Designing a nanobody against a Fusibacter thioredoxin

How do you hold on to a surface where greasy side chains sit right beside charged ones? At this site on a thioredoxin from Fusibacter, a helix and a neighbouring loop present leucine and isoleucine among arginines and exposed backbone. A binder has to cover the hydrocarbon without cutting polar groups off from both water and a partner. Every structure and binding effect we discuss is computed; none is measured.

Here is the target: MIELSKENFQEEVISKNGLVIVDFFGDGCEPCKALMPEFEAIASEFNGKAHFGKLNTTAERKLAISQRVLGIPTVVFYKDGQRIAECTKEAANRQVIVENILKHL

And here is the starting nanobody: QVQLVESGGGLVQAGDSLRLSCAASGRTDSIYLMGWFRQAPGKERERVASIDVDGRRTDYADSVKGRFTISRDNAKRTLYLQMNTLKPEDTAVYYCAAADDNFETYWGQGTQVTVSS

In silico complex, binder last:
Amino acid sequence: MIELSKENFQEEVISKNGLVIVDFFGDGCEPCKALMPEFEAIASEFNGKAHFGKLNTTAERKLAISQRVLGIPTVVFYKDGQRIAECTKEAANRQVIVENILKHL
Amino acid sequence: QVQLVESGGGLVQAGDSLRLSCAASGRTDSIYLMGWFRQAPGKERERVASIDVDGRRTDYADSVKGRFTISRDNAKRTLYLQMNTLKPEDTAVYYCAAADDNFETYWGQGTQVTVSS
């Protein structure tokens, strides 16, 4: 899983072929902390099939705004650089994330 | 701190137009993004359209591109969704949403749009 910033977002997400899943989180966000271990487990399960990254909205506020993140946690699904799905807050759970991955592989 | 109130929903025929409004009040100075979301029975809530507060960038779901237009009236602090060429699959509860620059999300109560064939 890659840590995303304004330095690598273009290369790792926008210009990356295939499915890229990004966990937008922030400092002091308890639901974000609860999601992260599950997101890492999912990333391990789909290793080699999809790319996974995380973006700290506290550190990368302008980048998160540019990606139109409504709230945190938000998981955004990119296919060939295009935003194709998202799930936010309570909808950002294992079942929903895995369903979206399988739908767009 | 931010209140959102939707209006303009209703029952219409396929092919009709409808305009939704969302009045924003309260502490709106930190809002950077506003949008319309919808939720049909048994489905996840999905983004329909969004607009930056400065009006420079809009996004639309593929299913509504060319048919729906999002806009803002800054003076009235009102968000609009013009929905043209409505289809039965557009039937849903439509929600106004706003995000502040700390990524707190504010939702309206929802307004029902029903499109009969």
């Amino acid at each position: 899983m890659i840590e995303l910033s304004k330095e690598n977002f273009q290369e790792e997400v926008i210009s990356k072929n295939g499915l890229v899943i990004v966990d937008f989180f922030g400092d002091g966000c308890e639901p974000c902390k609860a999601l992260m271990p599950e997101f890492e487990a999912i990333a391990s399960e789909f290793n080699g099939k999809a790319h996974f990254g995380k973006l700290n909205t506290t550190a990368e506020r302008k980048l998160a705004i540019s990606q139109r993140v409504l709230g945190i946690p938000t998981v955004v699904f990119y296919k060939d650089g295009q935003r194709i799905a998202e799930c936010t807050k309570e909808a950002a759970n294992r079942q929903v994330i895995v369903e979206n991955i399988l739908k767009h592989l | 701190q931010v209140q959102l109130v939707e209006s303009g929903g209703g029952l219409v025929q396929a092919g009709d137009s409808l305009r939704l409004s969302c009045a924003a009040s309260g502490r709106t100075d930190s809002i950077y993004l506003m949008g319309w979301f919808r939720q049909a029975p048994g489905k996840e809530r999905e983004r329909v359209a969004s607009i930056d507060v400065d009006g420079r960038r809009t996004d639309y779901a593929d299913s509504v591109k060319g048919r729906f237009t999002i806009s803002r009236d800054n003076a009235k602090r009102t968000l609009y969704l013009q929905m043209n060429t409505l289809k039965p699959e557009d039937t849903a509860v439509y929600y106004c949403a706003a995000a502040d620059d700390n990524f707190e999300t504010y939702w309206g109560q929802g307004t029902q749009v029903t499109v009969s064939s």

We number each chain sequentially, without an antibody numbering scheme. At the start, the target's loop residue Leu70 is surrounded by the binder's Leu33, Phe37, Ala97, Ala99, Thr105 and Trp107. The binder's Phe103, in CDR3, lies between that loop and the helix carrying the target's Arg61, Ala64 and Ile65, while CDR2 faces the target's Arg68. Each trial alters the binder and is compared with the best design so far, which we call the reference.

Trial 1 combines L33Y, D59E and F103L. Should these be made, predicted recognition of the target will deteriorate sharply. In the reference, the binder's Leu33 in CDR1 touches the target's Arg68 and Leu70, Asp59 in CDR2 leans on Arg68, and Phe103 spans helix and loop. The variant has no reliable placement, so we cannot inspect new contacts or blame any one substitution.

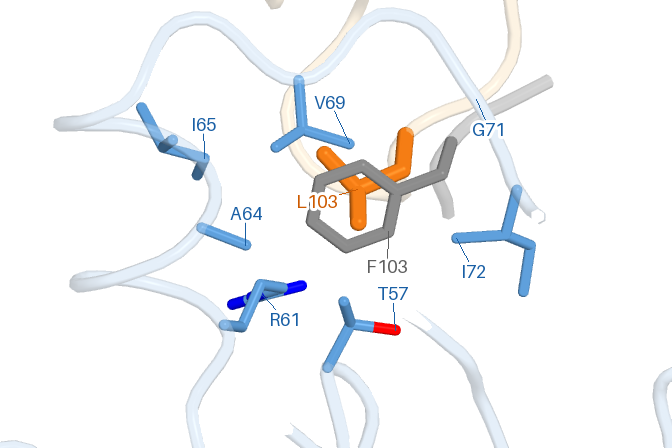
F103L near the target's Arg61, Ile65 and Ile72, with the old side chain gray, the new one orange and target residues blue. Each close-up shows one of several predicted models, with close polar atoms joined by dashes; the discussion ignores those that don't recur across predictions.

Trial 2 is F103T alone. According to the structural model, it greatly decreases binding, and no convincing complex forms. The phenyl ring reaches the target's Thr57, Arg61, Ala64, Ile65, Val69, Gly71 and Ile72. Threonine is short and partly polar, and presumably leaves much of that surface uncovered.

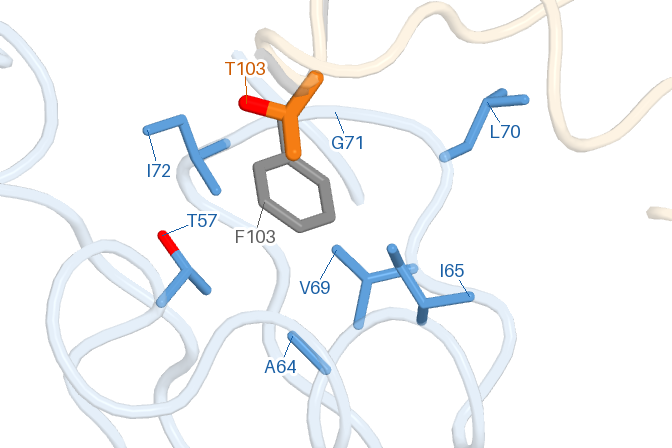
F103T laid onto the earlier design's pose, near the target's Ala64, Ile65, Val69 and Ile72.

Trial 3 brings D52I, N102D and T105S. Our model estimates that together they boost binding, and this becomes the reference. In CDR2, position 52 trades a salt bridge with the target's Arg68 for nonpolar contact with it; remember that arginine has a hydrocarbon stem. In CDR3, Asp102 forms a salt bridge with the target's Arg61, where asparagine had no steady partner. Ser105 still touches Leu70 but lacks threonine's hydrogen bond to its backbone. The credit belongs to the set.

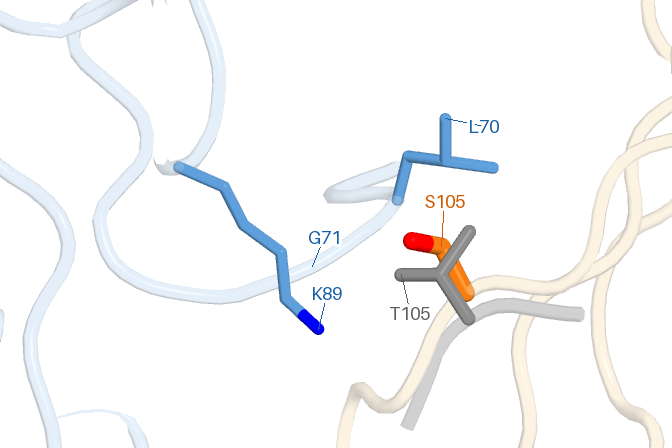
T105S beside the target's Leu70, Gly71 and Lys89.

Trial 4 pairs L33I with S50K. Should we make both, recognition is expected to fall steeply, with the nanobody's position left uncertain. Leu33 touches the target's Arg68 and Leu70, while Ser50 in CDR2 only grazes Arg68. A long, positive lysine could crowd or repel that arginine, though this pair cannot separate the two effects.

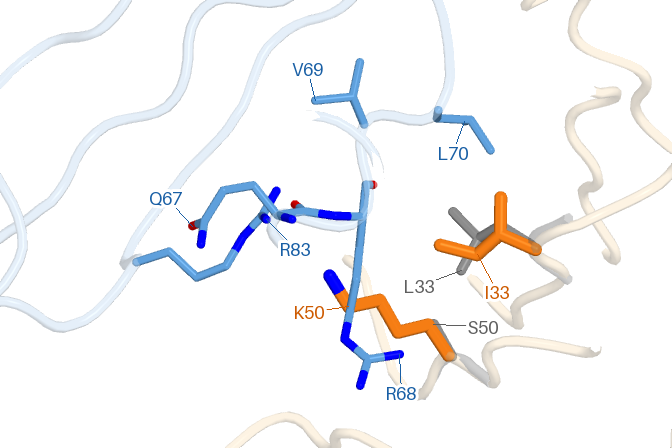
L33I and S50K laid onto the earlier design's pose, near the target's Arg68, Leu70 and Arg83.

Trial 5 tries L33I with A99T. According to the structural model, binding drops far below the reference, again without a dependable arrangement. Both original side chains touch the target's Leu70, Ala99 doing so from CDR3. Both replacements branch next to the backbone, which might distort the fit around that leucine.

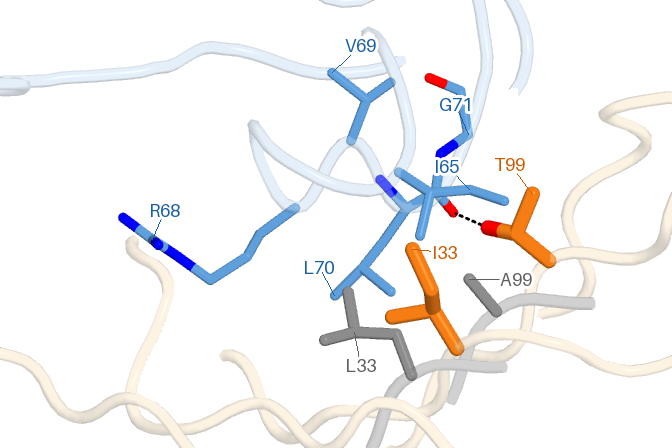
L33I and A99T near the target's Arg68, Val69 and Leu70.

Trial 6 combines A99S and F103M. Our model estimates a large loss of binding and cannot place the variant with confidence. Serine adds a hydroxyl where alanine meets the target's Leu70. Methionine replaces a rigid ring with a flexible chain, at a residue whose backbone, in this reference, also hydrogen-bonds to that of the target's Ile72. Either could be costly.

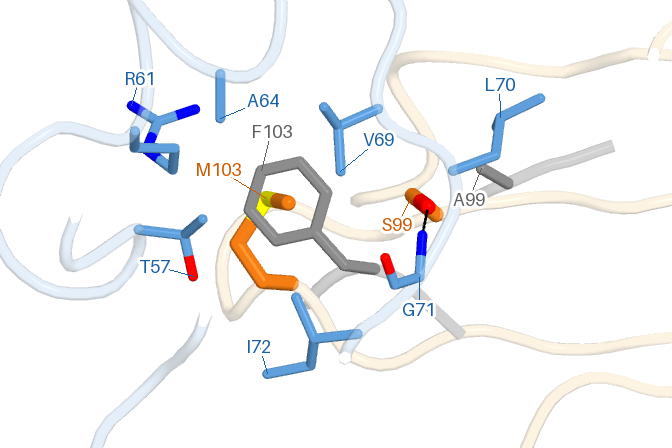
F103M and A99S near the target's Ala64, Leu70 and Ile72.

Trial 7 makes L33F, S50N and I51L. With these, predicted recognition deteriorates severely, and no trustworthy complex remains. Ser50 and Ile51 in CDR2 scarcely reach the target's Arg68, whereas Leu33 contacts both it and Leu70. An aromatic ring at 33, also present in trial 1, may be too bulky, but neither trial isolates it.

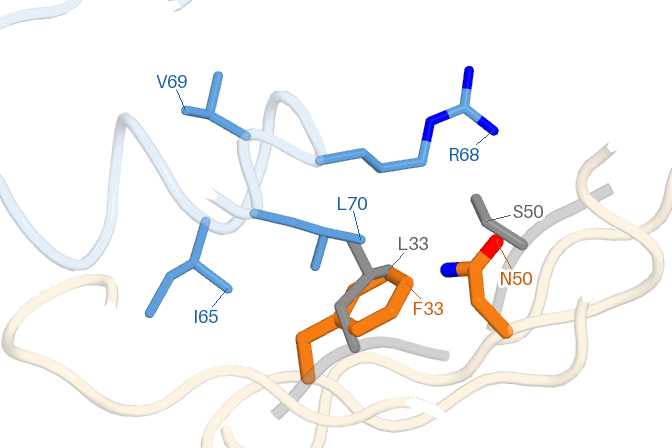
L33F and S50N near the target's Arg68 and Leu70.

Trial 8 is A99V by itself. According to the structural model, it greatly decreases binding, and the docking becomes unreliable. Valine is nonpolar, like the target's Leu70 that alanine touches, so the likely trouble is shape: there seems to be no room for its extra methyl groups.

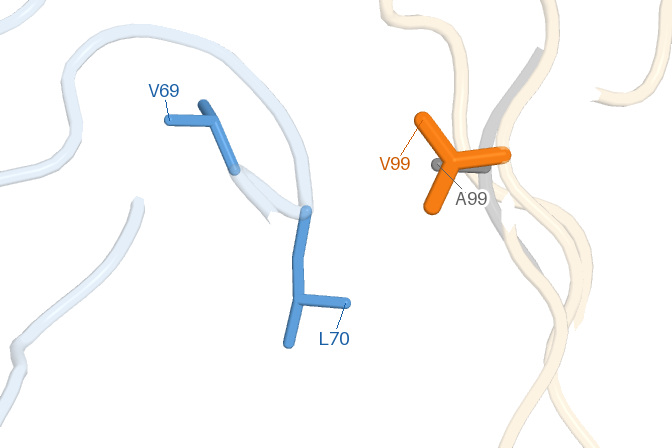
A99V beside the target's Val69 and Leu70.

Trial 9 combines I52D, R57L and A99T. Our model estimates that they diminish binding drastically, leaving no credible interface. In the reference, Ile52 rests against the target's Arg68, and Arg57, also in CDR2, hydrogen-bonds to it through the binder's backbone. Aspartate at 52 was compatible with the starting complex, and threonine is shaped much like valine, so suspicion falls on A99T, without clearing R57L.

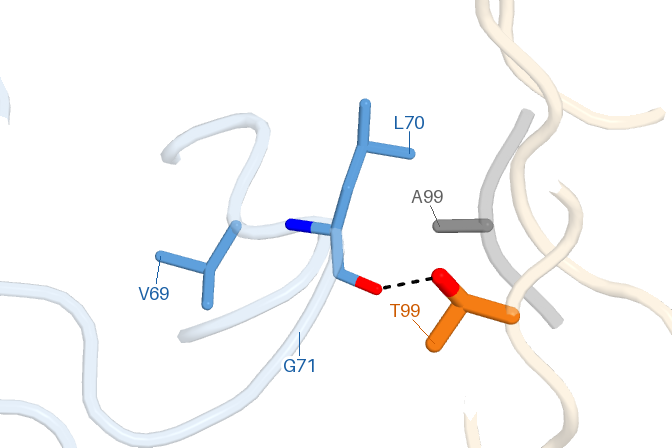
A99T near the target's Val69, Leu70 and Gly71.

Trial 10 is R57S. Should it be made, predicted recognition will continue essentially unaltered, and we keep the reference. Serine retains the backbone hydrogen bond to the target's Arg68 and adds another hydrogen bond to it. Why no gain? Perhaps the new bond merely replaces one to water.

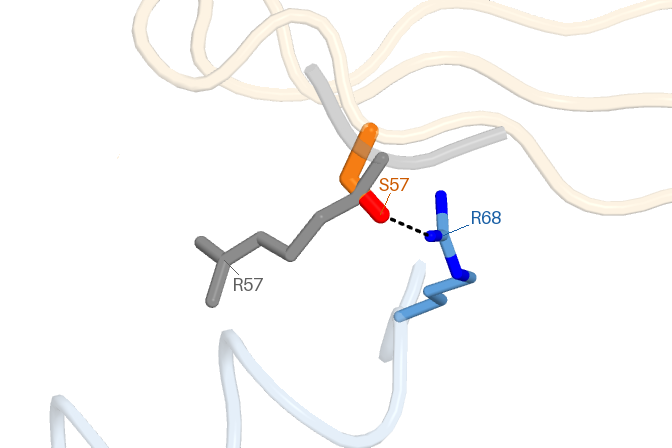
R57S beside the target's Arg68.

Trial 11 pairs Y32L with D102E. According to the structural model, they decrease binding. Leucine at 32 in CDR1 still touches the target's Ile65 but cannot make tyrosine's hydrogen bond to the Val69 backbone. Glu102 keeps the charge yet loses the salt bridge with Arg61. The binder's Ile52 gains contact with Ile65, but its Asp59 leaves Arg68, and its Ser105 and Trp107 leave Leu70, suggesting that the whole interface shifts.

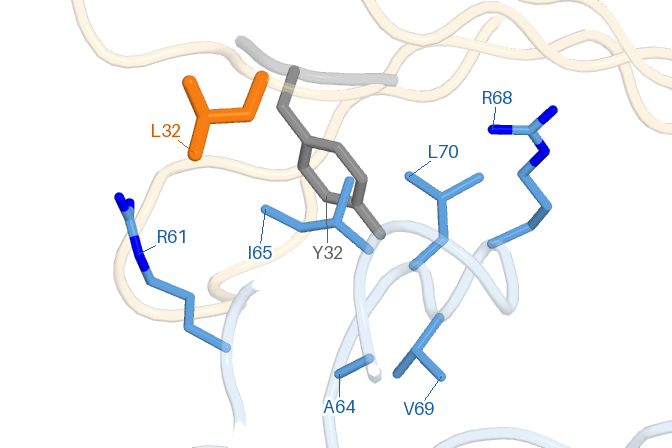
Y32L near the target's Ile65 and Val69.

Trial 12 is F103S. Our model estimates that it diminishes binding severely, with no well-defined complex. Serine has the same backbone for bonding to the target's Ile72, but little side chain to cover Ala64, Ile65 and Val69. As with threonine, the missing ring is the likely cause.

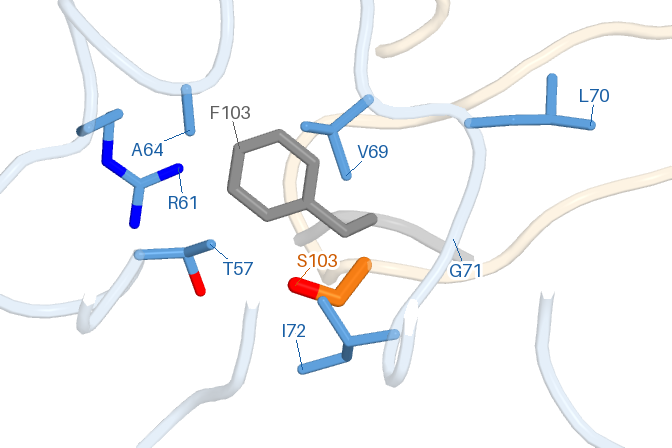
F103S laid onto the earlier design's pose, near the target's Ala64, Val69 and Ile72.

Trial 13 combines L33I and D101E. Should both be made, predicted recognition will improve, and we carry them forward. Ile33 keeps leucine's contacts with the target's Arg68 and Leu70. In CDR3, the longer Glu101 forms a salt bridge with the target's Arg61, where Asp101 had only a backbone hydrogen bond, though the binder's Arg57 loses its bond to Arg68. We cannot divide the credit, but S50K and A99T now look the likelier culprits in trials 4 and 5.

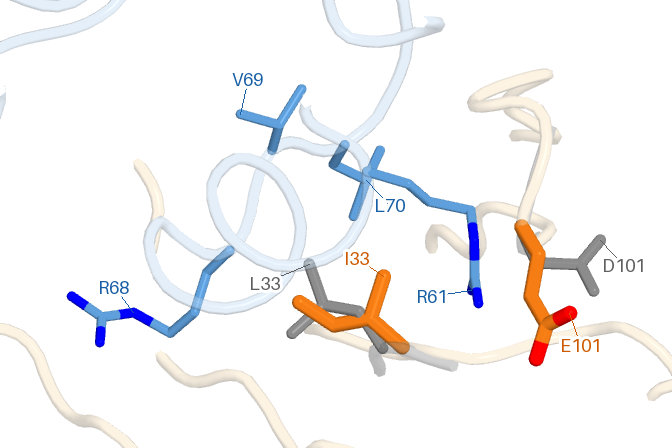
L33I and D101E near the target's Arg61, Arg68 and Leu70.

Trial 14 is E101Y. According to the structural model, it increases binding, giving us a new reference. The salt bridge with the target's Arg61 disappears, and the tyrosine settles against Ile65 on the same helix. Covering exposed hydrocarbon plausibly pays better here than an ion pair competing with water.

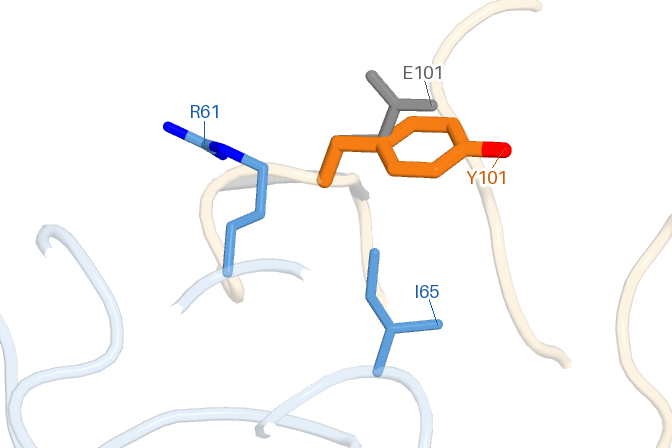
E101Y near the target's Arg61 and Ile65.

Trial 15 makes I33L, R57S and Y101E. Our model estimates that they diminish binding. Leu33 contacts the same target residues as Ile33. Ser57 hydrogen-bonds to the target's Arg68, which Arg57 only brushed, and Glu101 forms a salt bridge and a backbone hydrogen bond with Arg61. The binder's Ser50 and Ser105 even gain hydrogen bonds to Arg68 and Lys89, respectively. Yet the tyrosine contact with Ile65 is gone, and trial 14 suggests that this loss matters.

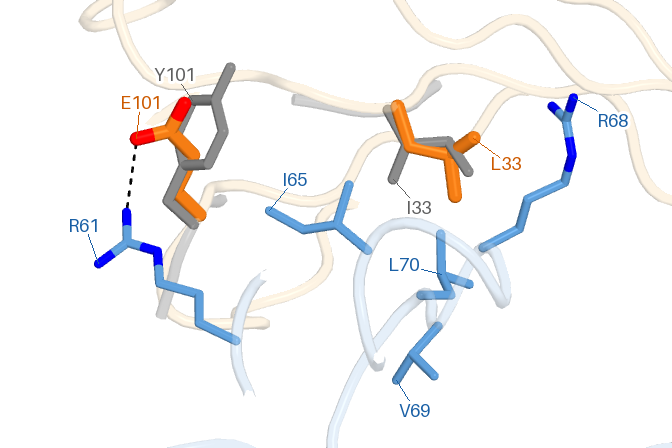
I33L and Y101E near the target's Arg61, Ile65, Arg68 and Leu70.

Trial 16 is S105E. With this substitution, recognition is expected to deteriorate. Glutamate touches the target's Gly71 and Lys89 and hydrogen-bonds to the Gly71 backbone, but gives up serine's contact with Leu70, and the binder's Ala97 loses Leu70 too. Loosening the enclosure of that leucine probably costs more than the new contacts return.

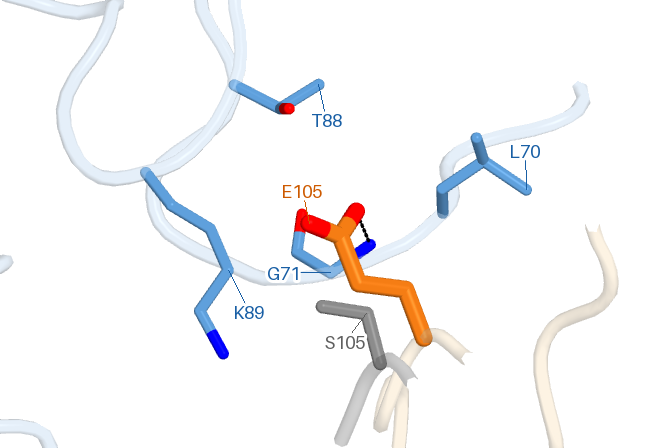
S105E near the target's Leu70, Gly71 and Lys89.

The best design is therefore the one from trial 14, carrying L33I, D52I, D101Y, N102D and T105S. Its interface is modelled with confidence, and its predicted binding is far better than at the start.

Here is its sequence: QVQLVESGGGLVQAGDSLRLSCAASGRTDSIYIMGWFRQAPGKERERVASIIVDGRRTDYADSVKGRFTISRDNAKRTLYLQMNTLKPEDTAVYYCAAADYDFESYWGQGTQVTVSS

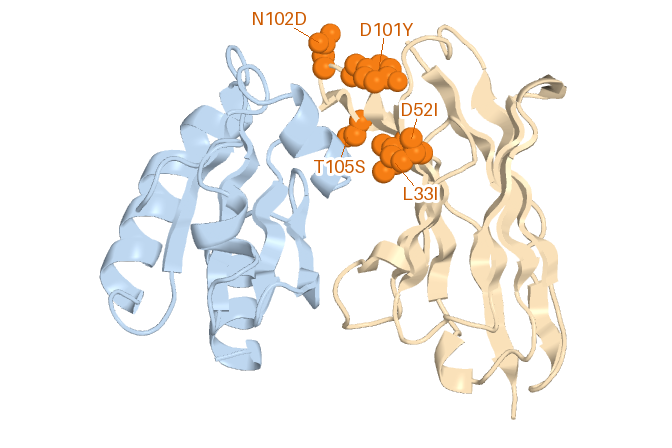
The whole final complex, with the target pale blue, the binder pale orange and side chains that differ from the start as orange spheres.

So what does this target want? The predictions favor a close enclosure of its Leu70, built from the binder's Ile33, Phe37, Ala97, Ala99, Ser105 and Trp107, with an aliphatic side chain at 33, alanine at 99 and a small residue at 105. They favor phenylalanine at 103, between helix and loop, and tyrosine at 101 against the target's Ile65. Tyr32 also covers Ile65 while bonding to the Val69 backbone. The binder's framework Arg47, never varied, bonds to the target's Arg68 backbone and pairs with Glu86. Ile52 and Asp102 arrive in a favorable set, though neither holds a steady contact in the final model, and position 57 accepts arginine or serine.

The predictions argue against small polar residues at 103, branching at 99 and glutamate at 105, and, less certainly, against rings at 33 or larger residues at 50. Above all, they discourage buying extra hydrogen bonds or salt bridges at the price of uncovering the target's Leu70 or Ile65.